Researcher: A tyrosine stands out on one strand of the bacterial glycine cleavage system H protein, our target, with valines and glutamates nearby. The binder is an antibody Fv, numbered sequentially along each chain.

The target sequence is: MMIDPDARYLKTHEWAKKDGNLIAVGLTAYAIEQLGDIVYLELPEVGRTLKQGDMFGVVESVKSASDMYAPVSGTVVQANAAACDNPDSLKQDPYGAGWLIKIDPSDIAELDGLMDAEAYRKFLETEA

The starting design is: VH: EVTLKESGPALVKPTQTLTLTCTFSGFSRHFEFLRAGWIRQPPGKALEWLANIHSMGRKDYNPSLKNRLTISKDTSKNQVVLTMTNMDPVDTATYYCARIKKLRIDVWGQGTMVTVSS VL: DIQMTQSPSSLSASVGDRVTITCLASEDISKFLAWYQQKPGKAPKLLIYAADNLESGVPSRFSGSGSGTDYTLTISSLQPEDFATYYCQQLYSFPLTFGGGTKVEIK

Co-folded model of the target and the binder:
């Protein structure tokens, strides 16, 4: 199971990673594997303000649907239209091209409170 | 156990505006439904999709209804509201609210019959 | 707009018969197709989604198949409670559209 060592993680299986001055956000490889065939992805409009833990979007597969939650507070400055057009493509590169939104963070220190890769790996072991 | 209940008038006069409310109840949270919407069925005829509203407020409308439709959502009340302007006798139908997902409509209300007559 | 052509518009059958209903889409809908059952005075009930997935609680005598533009609902052994009108629906693109319906009547 691929876990990006440079990312930070939520228990709800979102990742957050610095991308210059922005924070890129996506779903973990584990989350994508659990969802299976992803058929629908709804992302927020650019300009939306989020607080840490706010729902920012929805993902649906053949069998299930899940809300996705913001890892950090800030303003949405990019949303990945290519992912919305072809959601199953997230499987190819979950931590790179599979990004969903980019946030201009209002409190960058919030990243430090999230699980690092080792903590997330241990968390996944308790989920199994 | 999610259930939907339509409410609104049974009789509307031509040219009036119809307002229908759909209330979601059961185990759903404010943001669990991905898409909710309205479908109508004239007596003895096929089903016609009218509008959707998504969990975050995006809206889709049947273009054949020429901007007569407005859909809105009050997530604090788990309600979805449809307004349809300039009603005509041809709009007489049973109106259903529904939970509409990408691959299916999995929950339907019981429907409410709306008659448009002078 | 994607047109859904459903055939036959009605059929008569006996309990125990195998019944097949066809739905043609005017363009490729990639299995974004659902089937519903509707009894008089009642709301539609979901049977099949994604062309061939049986909804929870629906009897196994119902099955769906197809891809591209051609889709089929099959009832392997018709039961008394299956006399109803059946609709297909595409969910590939807006506007969402339904077939004209197939009324299944007792012979």
């Amino acid at each position: 199971m691929m876990i990006d060592p440079d990312a930070r993680y939520l228990k709800t299986h979102e990742w957050a990673k610095k991308d210059g001055n922005l924070i890129a956000v996506g779903l973990t490889a584990y989350a994508i594997e659990q969802l299976g065939d992803i058929v629908y992805l709804e992302l927020p409009e650019v300009g939306r303000t989020l607080k840490q833990g706010d729902m920012f979007g929805v993902v649906e597969s053949v069998k299930s649907a899940s809300d996705m939650y913001a890892p950090v507070s800030g303003t949405v400055v990019q949303a990945n239209a290519a992912a919305c057009d072809n959601p199953d493509s997230l499987k190819q590169d979950p931590y790179g091209a599979g990004w969903l939104i980019k946030i201009d963070p209002s409190d960058i220190a919030e990243l430090d409170g999230l699980m690092d890769a080792e903590a997330y790996r241990k968390f996944l072991e308790t989920e199994a | 156990e999610v259930t939907l209940k339509e409410s609104g008038p049974a009789l509307v006069k031509p040219t009036q505006t119809l307002t229908l409310t759909c209330t979601f109840s059961g185990f759903s949270r404010h943001f669990e439904f991905l898409r909710a919407g309205w479908i109508r069925q004239p007596p003895g005829k096929a089903l016609e999709w009218l509008a959707n509203i998504h969990s975050m407020g995006r809206k889709d409308y049947n273009p054949s209804l020429k901007n007569r439709l407005t859909i809105s959502k009050d997530t604090s009340k788990n309600q979805v509201v449809l307004t349809m302007t300039n009603m005509d006798p041809v709009d007489t139908a049973t109106y259903y609210c529904a939970r509409i997902k990408k691959l299916r409509i999995d929950v339907w209300g019981q429907g409410t019959m709306v008659t448009v007559s002078s | 707009d994607i047109q859904m052509t459903q055939s036959p518009s009605s059929l008569s059958a006996s309990v125990g018969d195998r019944v097949t209903i066809t739905c043609l889409a005017s363009e490729d809908i990639s299995k974004f197709l659902a089937w519903y059952q509707q009894k008089p005075g009642k709301a539609p009930k979901l049977l099949i989604y994604a062309a061939d997935n049986l909804e929870s609680g629906v009897p196994s005598r119902f099955s769906g198949s197809g891809s591209g533009t051609d889709y089929t609902l099959t009832i392997s052994s018709l039961q008394p409670e299956d006399f109803a009108t059946y609709y297909c629906q595409q969910l590939y693109s807006f506007p969402l559209t339904f077939g004209g319906g197939t009324k299944v009547e007792i012979k």

How do they meet?

Modeller: That tyrosine, target Y40, touches heavy R35, H54 and K102. Heavy M56 lies against the patch around target F56, heavy R29 forms a salt bridge with target D67, and CDR-H3 and CDR-L1 share target V39. All structures and effects on binding here are a prediction model's estimates, and none is measured. Each mutant is compared with the parent, meaning the best design so far.

Researcher: Light F32, in CDR-L1, rests against target V39. How would you characterise the effect of light F32W?

Modeller: Very unfavourable: predicted binding suffers badly. The mutant has no reliable pose, so I can only infer that the larger indole fits poorly beside the valine.

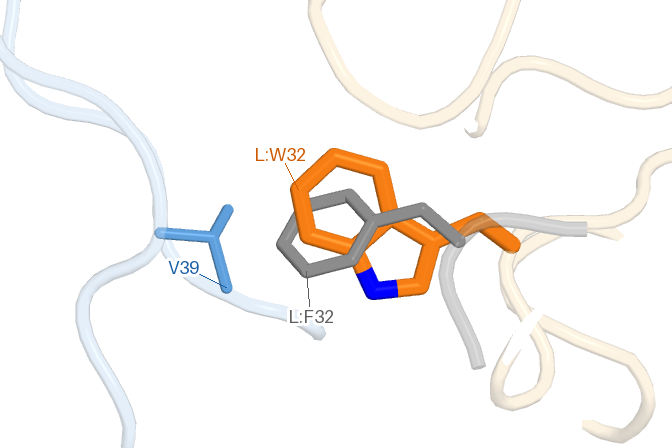
Light F32W beside target V39, with the old side chain gray, the new one orange and target residues blue. These views use one predicted model apiece and draw its polar contacts as dashes; some don't hold up in repeat predictions, and the text doesn't count them.

Researcher: Heavy K102, in CDR-H3, lies against target V39 and Y40 and makes a backbone hydrogen bond to target E60. Would heavy K102G help or hurt?

Modeller: It is predicted to hurt a great deal, leaving no settled complex. Glycine removes the long side chain that covers those strand residues, and may also loosen the loop.

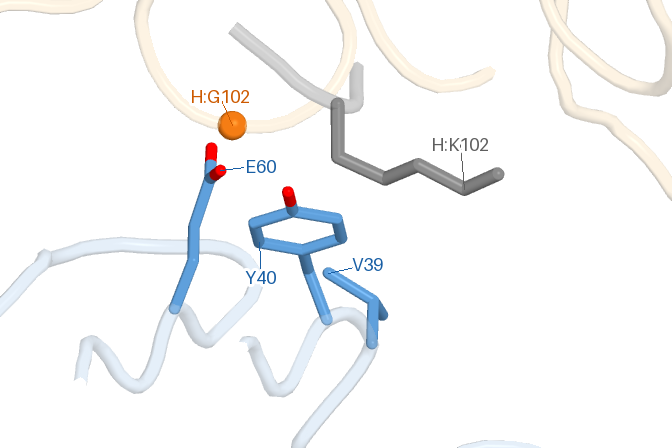
Heavy K102G laid onto the parent's pose, with target V39, Y40 and E60.

Researcher: Heavy D60, in CDR-H2, has no steady target contact. Does heavy D60S strengthen the binder's hold?

Modeller: No, modelled binding gets weaker, and the placement becomes uncertain. The contacts don't explain this.

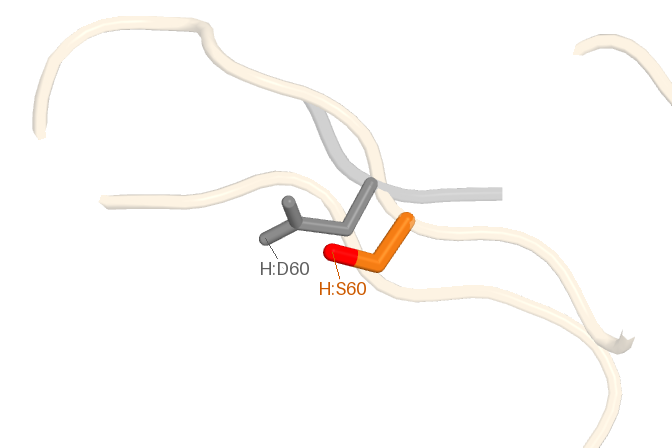
Heavy D60S, with no target residue near enough to draw.

Researcher: Heavy R104, in CDR-H3, only grazes target V62. Is heavy R104N bad news?

Modeller: Yes, predicted binding suffers greatly, and no dependable pose emerges. So faint a contact hardly accounts for that, though arginine's charge may suit this acidic target.

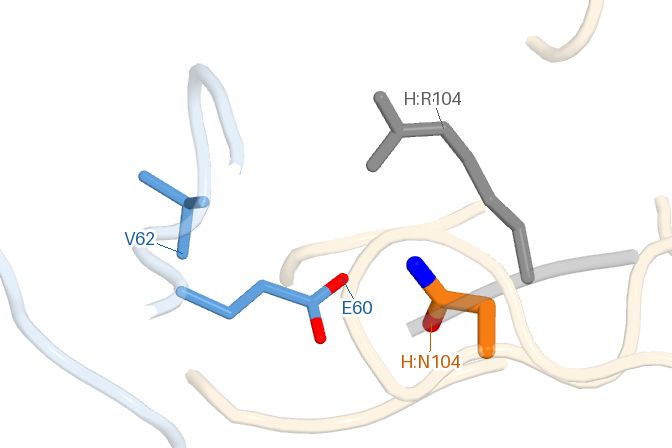
Heavy R104N near target E60 and V62.

Researcher: What happens to affinity with heavy L34I, H54R and K102I together? In the parent, heavy L34 in CDR-H1 has no steady contact, heavy H54 in CDR-H2 hydrogen-bonds to target Y40 and touches target E42, and heavy K102 meets target V39, Y40 and E60.

Modeller: Computed affinity falls steeply. With three substitutions and no trustworthy structure, I can't assign the loss to any one.

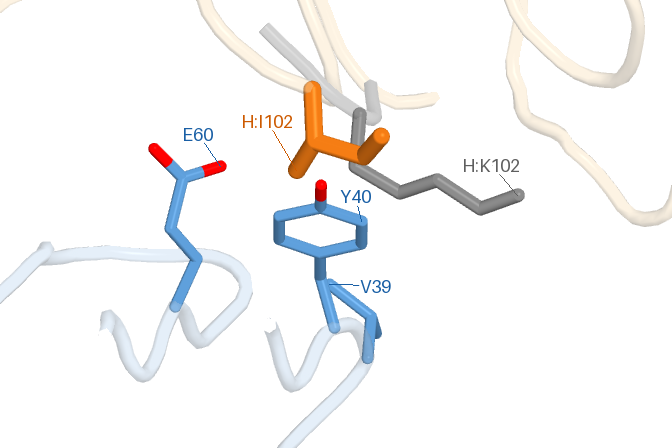
Heavy K102I with target V39, Y40 and E60.

Researcher: Heavy R35 in CDR-H1 leans on target Y40, heavy R58 in CDR-H2 brushes target Y40 and E42, and light Y49 in the framework grazes target V62. Does combining heavy R35F, heavy R58V and light Y49M disrupt association?

Modeller: Yes, predicted association is severely disrupted, with no clear docking. Removing two positive charges near the target's glutamates may contribute, but the effects aren't separated.

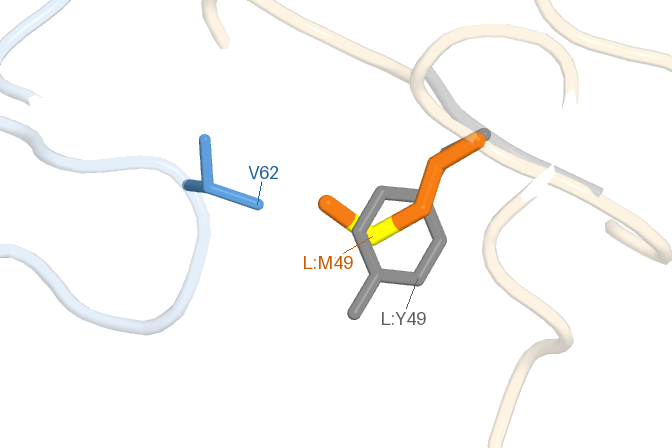
Light Y49M laid onto the parent's pose, with target V62.

Researcher: Heavy M56, in CDR-H2, nestles against target E42, L43, F56 and G57. What is the effect of heavy M56R?

Modeller: Strongly unfavourable for modelled binding, and the pose is unresolved. Despite the nearby glutamate, this patch probably prefers a nonpolar side chain to a charge that is costly to bury.

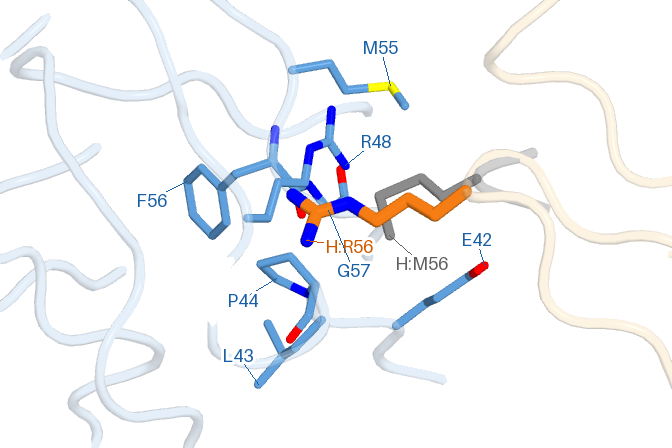
Heavy M56R laid onto the parent's pose, with target residues including E42, L43, F56 and G57.

Researcher: Would heavy R35V alone, replacing the arginine against target Y40, help or hurt?

Modeller: Hurt, and badly, by the prediction. No convincing complex forms. Valine lacks both arginine's reach and its charge, and either could matter beside a tyrosine flanked by glutamates.

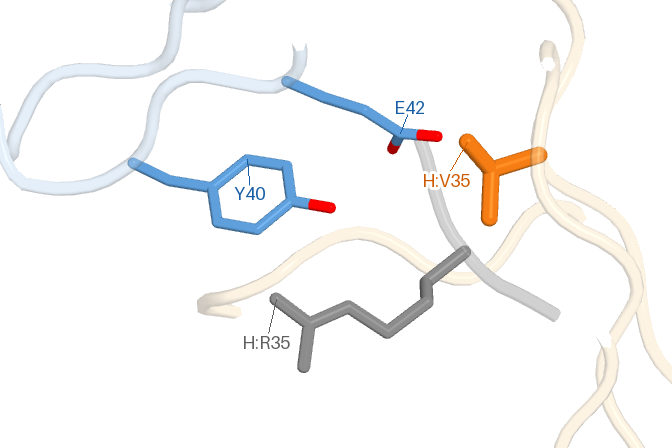
Heavy R35V with target Y40 and E42.

Researcher: Does heavy K102D, replacing the lysine that meets target V39, Y40 and E60, strengthen the hold?

Modeller: No, expected binding gets far weaker, with no reliable placement. Like glycine, aspartate lacks lysine's long hydrocarbon stem and positive charge, and it may also repel target E60.

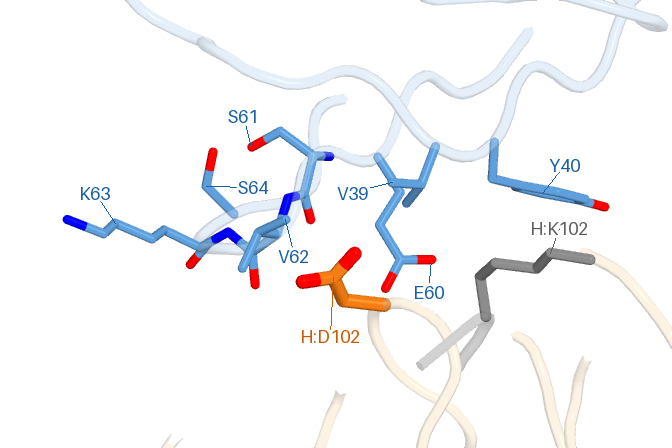
Heavy K102D laid onto the parent's pose, with target V39, Y40 and E60 through S64.

Researcher: Heavy L34 makes no lasting contact with the target. Is heavy L34K bad news?

Modeller: Yes, predicted binding suffers and the pose is uncertain. Contacts offer no explanation, although a charge in place of leucine might unsettle CDR-H1.

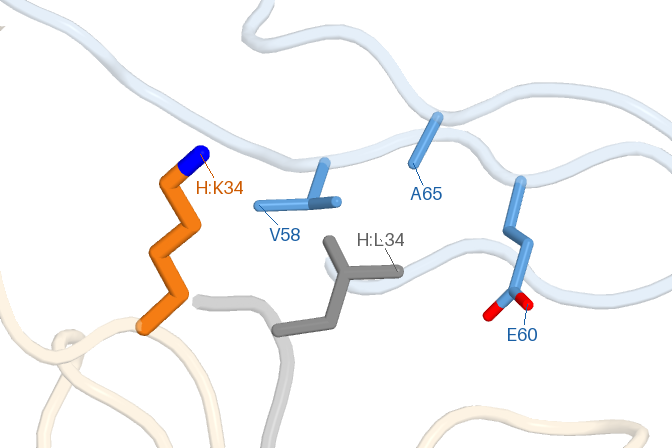
Heavy L34K laid onto the parent's pose, with target V58, E60 and A65.

Researcher: Heavy L103, in CDR-H3, sits against target V39 and V62. What happens to affinity with heavy L103T?

Modeller: Predicted affinity rises sharply, and this mutant becomes the parent. Threonine still touches target V62 and now hydrogen-bonds to its backbone. Heavy R104 gains a hydrogen bond to the backbone of target K63, while light Y49 settles against target V62 and K63. A smaller, polar side chain probably lets this target loop come closer while satisfying its exposed backbone.

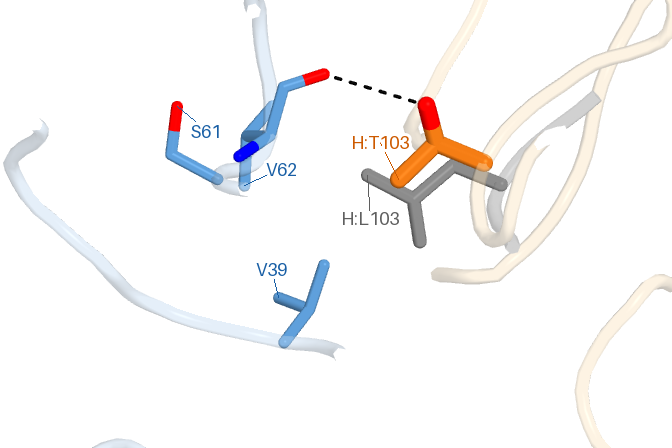
Heavy L103T with target V39, S61 and V62.

Researcher: Heavy F33, in CDR-H1, has no steady target contact. Does heavy F33G disrupt association?

Modeller: No, modelled association is promoted, and the substitution is carried forward. Glycine just brushes target M55, V58 and D67, and heavy R29 regains the salt bridge to target D67 seen in the starting design. Removing the ring may give the loop room to approach.

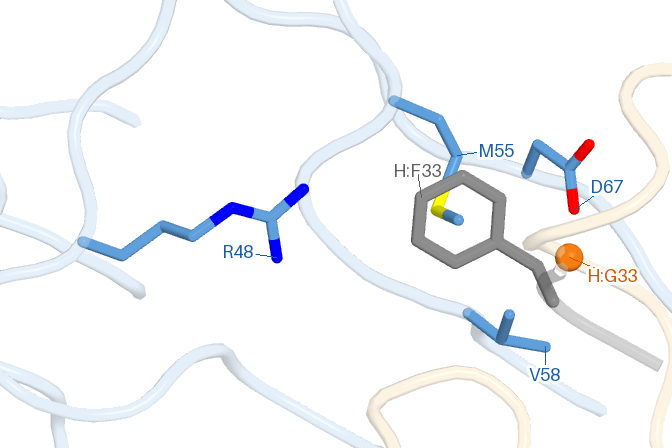
Heavy F33G with target R48, M55, V58 and D67.

Researcher: Heavy I100, in CDR-H3, makes no consistent contact. How would you characterise heavy I100T?

Modeller: Neutral: computed binding is essentially unaltered, so the parent stays. Threonine doesn't engage the target either, which is probably why the change matters little.

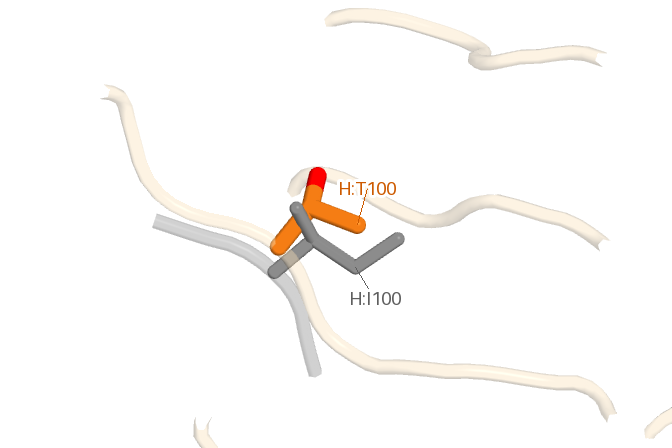
Heavy I100T, with no target residue near enough to draw.

Researcher: In this parent, heavy R35 lies against target Y40, hydrogen-bonds to it and forms a salt bridge with target E60. Would heavy R35I help or hurt?

Modeller: It is predicted to hurt severely. Isoleucine still touches the tyrosine but makes neither polar interaction. Heavy R29 also loses its bridge to target D67, and heavy S55 its backbone hydrogen bond to target E42. Together with the valine mutant, this suggests that nonpolar contact cannot replace arginine's charged tip.

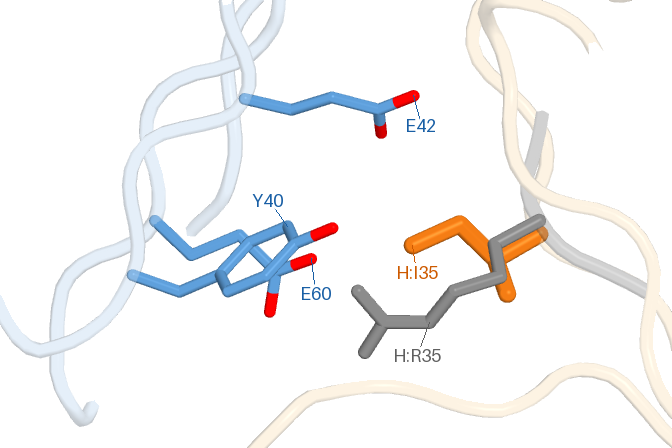
Heavy R35I with target Y40, E42 and E60.

Researcher: Heavy H30, in CDR-H1, skims target M55 and D67. Does heavy H30F strengthen the hold?

Modeller: No, predicted binding gets much weaker. Phenylalanine finds no steady contact, heavy R29 loses its bridge to target D67, and heavy R35 loses both its packing and its hydrogen bond with target Y40. The histidine may help position the whole loop.

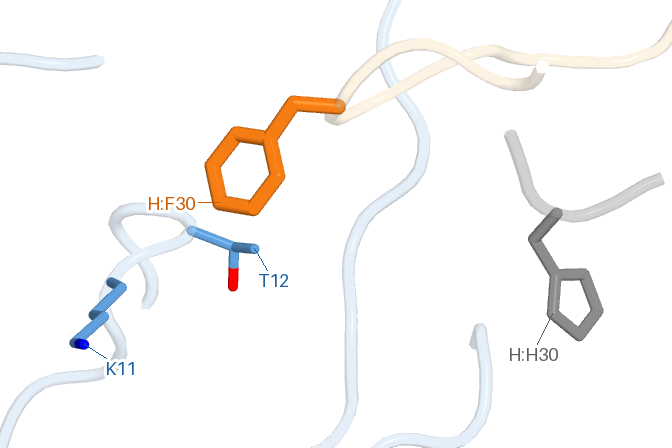
Heavy H30F, with the parent laid onto the mutant's pose, near target K11 and T12.

Researcher: Heavy G33 lightly touches target M55, V58 and D67. Is heavy G33S bad news?

Modeller: No, it's neutral news for predicted binding, and glycine stays. Serine rests against target M55 and hydrogen-bonds to target D67, yet gains nothing overall. Being small seems to matter more here than adding contacts.

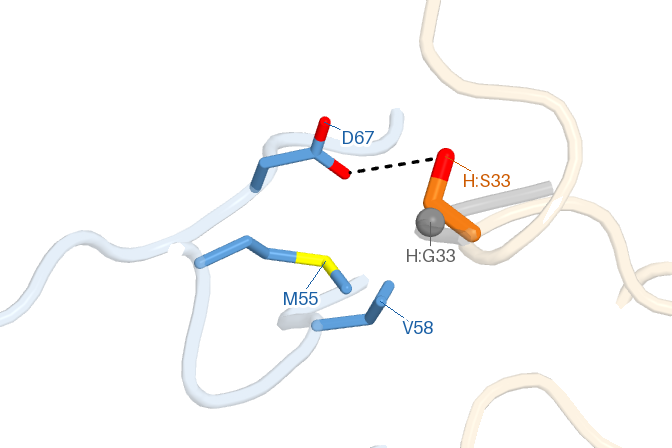
Heavy G33S with target M55, V58 and D67.

Researcher: Heavy H54 hydrogen-bonds to target Y40. Heavy M56 touches target E42, P44, M55 and F56, with a backbone hydrogen bond to that glutamate. Light S30, in CDR-L1, has no steady contact. What happens to affinity with heavy H54R, heavy M56L and light S30K?

Modeller: Computed affinity rises, and all three are kept. Heavy R54 gives up the bond to the tyrosine and lies against target E42. Heavy L56 retains methionine's contacts and adds target L43 and G57, while light K30 makes no steady contact. Leucine's fit or the added positive charge may help, but no substitution is isolated. Heavy H54R also appears in an unfavourable triple mutant, so its own effect remains open.

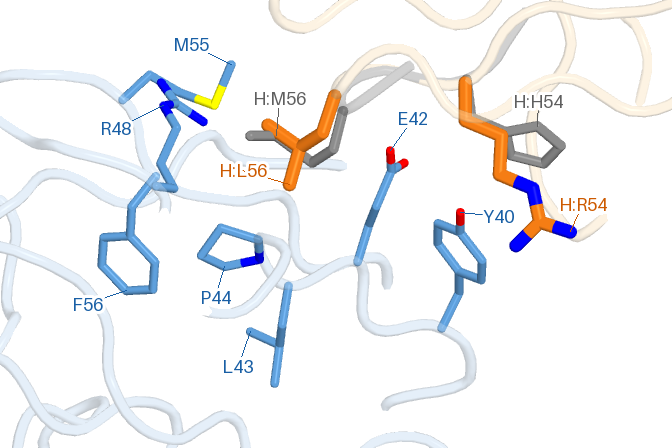
Heavy M56L and H54R with target residues including Y40, E42, L43, P44, M55 and F56.

Researcher: Which design is best overall?

Modeller: The one carrying heavy F33G, H54R, M56L and L103T with light S30K. It is predicted to bind far better than the start, with a confidently modelled interface.

Its sequence is: VH: EVTLKESGPALVKPTQTLTLTCTFSGFSRHFEGLRAGWIRQPPGKALEWLANIRSLGRKDYNPSLKNRLTISKDTSKNQVVLTMTNMDPVDTATYYCARIKKTRIDVWGQGTMVTVSS VL: DIQMTQSPSSLSASVGDRVTITCLASEDIKKFLAWYQQKPGKAPKLLIYAADNLESGVPSRFSGSGSGTDYTLTISSLQPEDFATYYCQQLYSFPLTFGGGTKVEIK

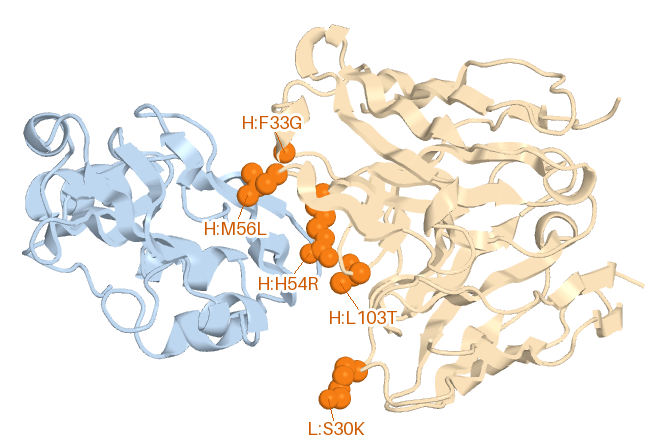
The whole final complex, with the target pale blue, the binder pale orange and side chains that differ from the start as orange spheres.

Researcher: So what does this target want from a binder?

Modeller: Around target Y40 and E60, the predictions favour long, positive side chains: arginine at heavy 35 and lysine at heavy 102. Beside them, light F32 covers target V39. The target loop at V62 and K63 suits a small hydrogen-bonding residue, threonine at heavy 103, with heavy R104 bonding to its backbone and light Y49 lying alongside.

The patch around target L43 and F56 suits a nonpolar residue such as leucine at heavy 56, while heavy S55 and L56 make backbone hydrogen bonds with target E42. Near target D67, the predictions favour glycine or serine at heavy 33 and a salt bridge from heavy R29.

They disfavour nonpolar replacements at heavy 35, glycine or aspartate at heavy 102, arginine at heavy 56 and tryptophan at light 32. They also caution against treating faint or absent contact as freedom to substitute, since changes at heavy H30, L34, D60 and R104 all weaken predicted binding.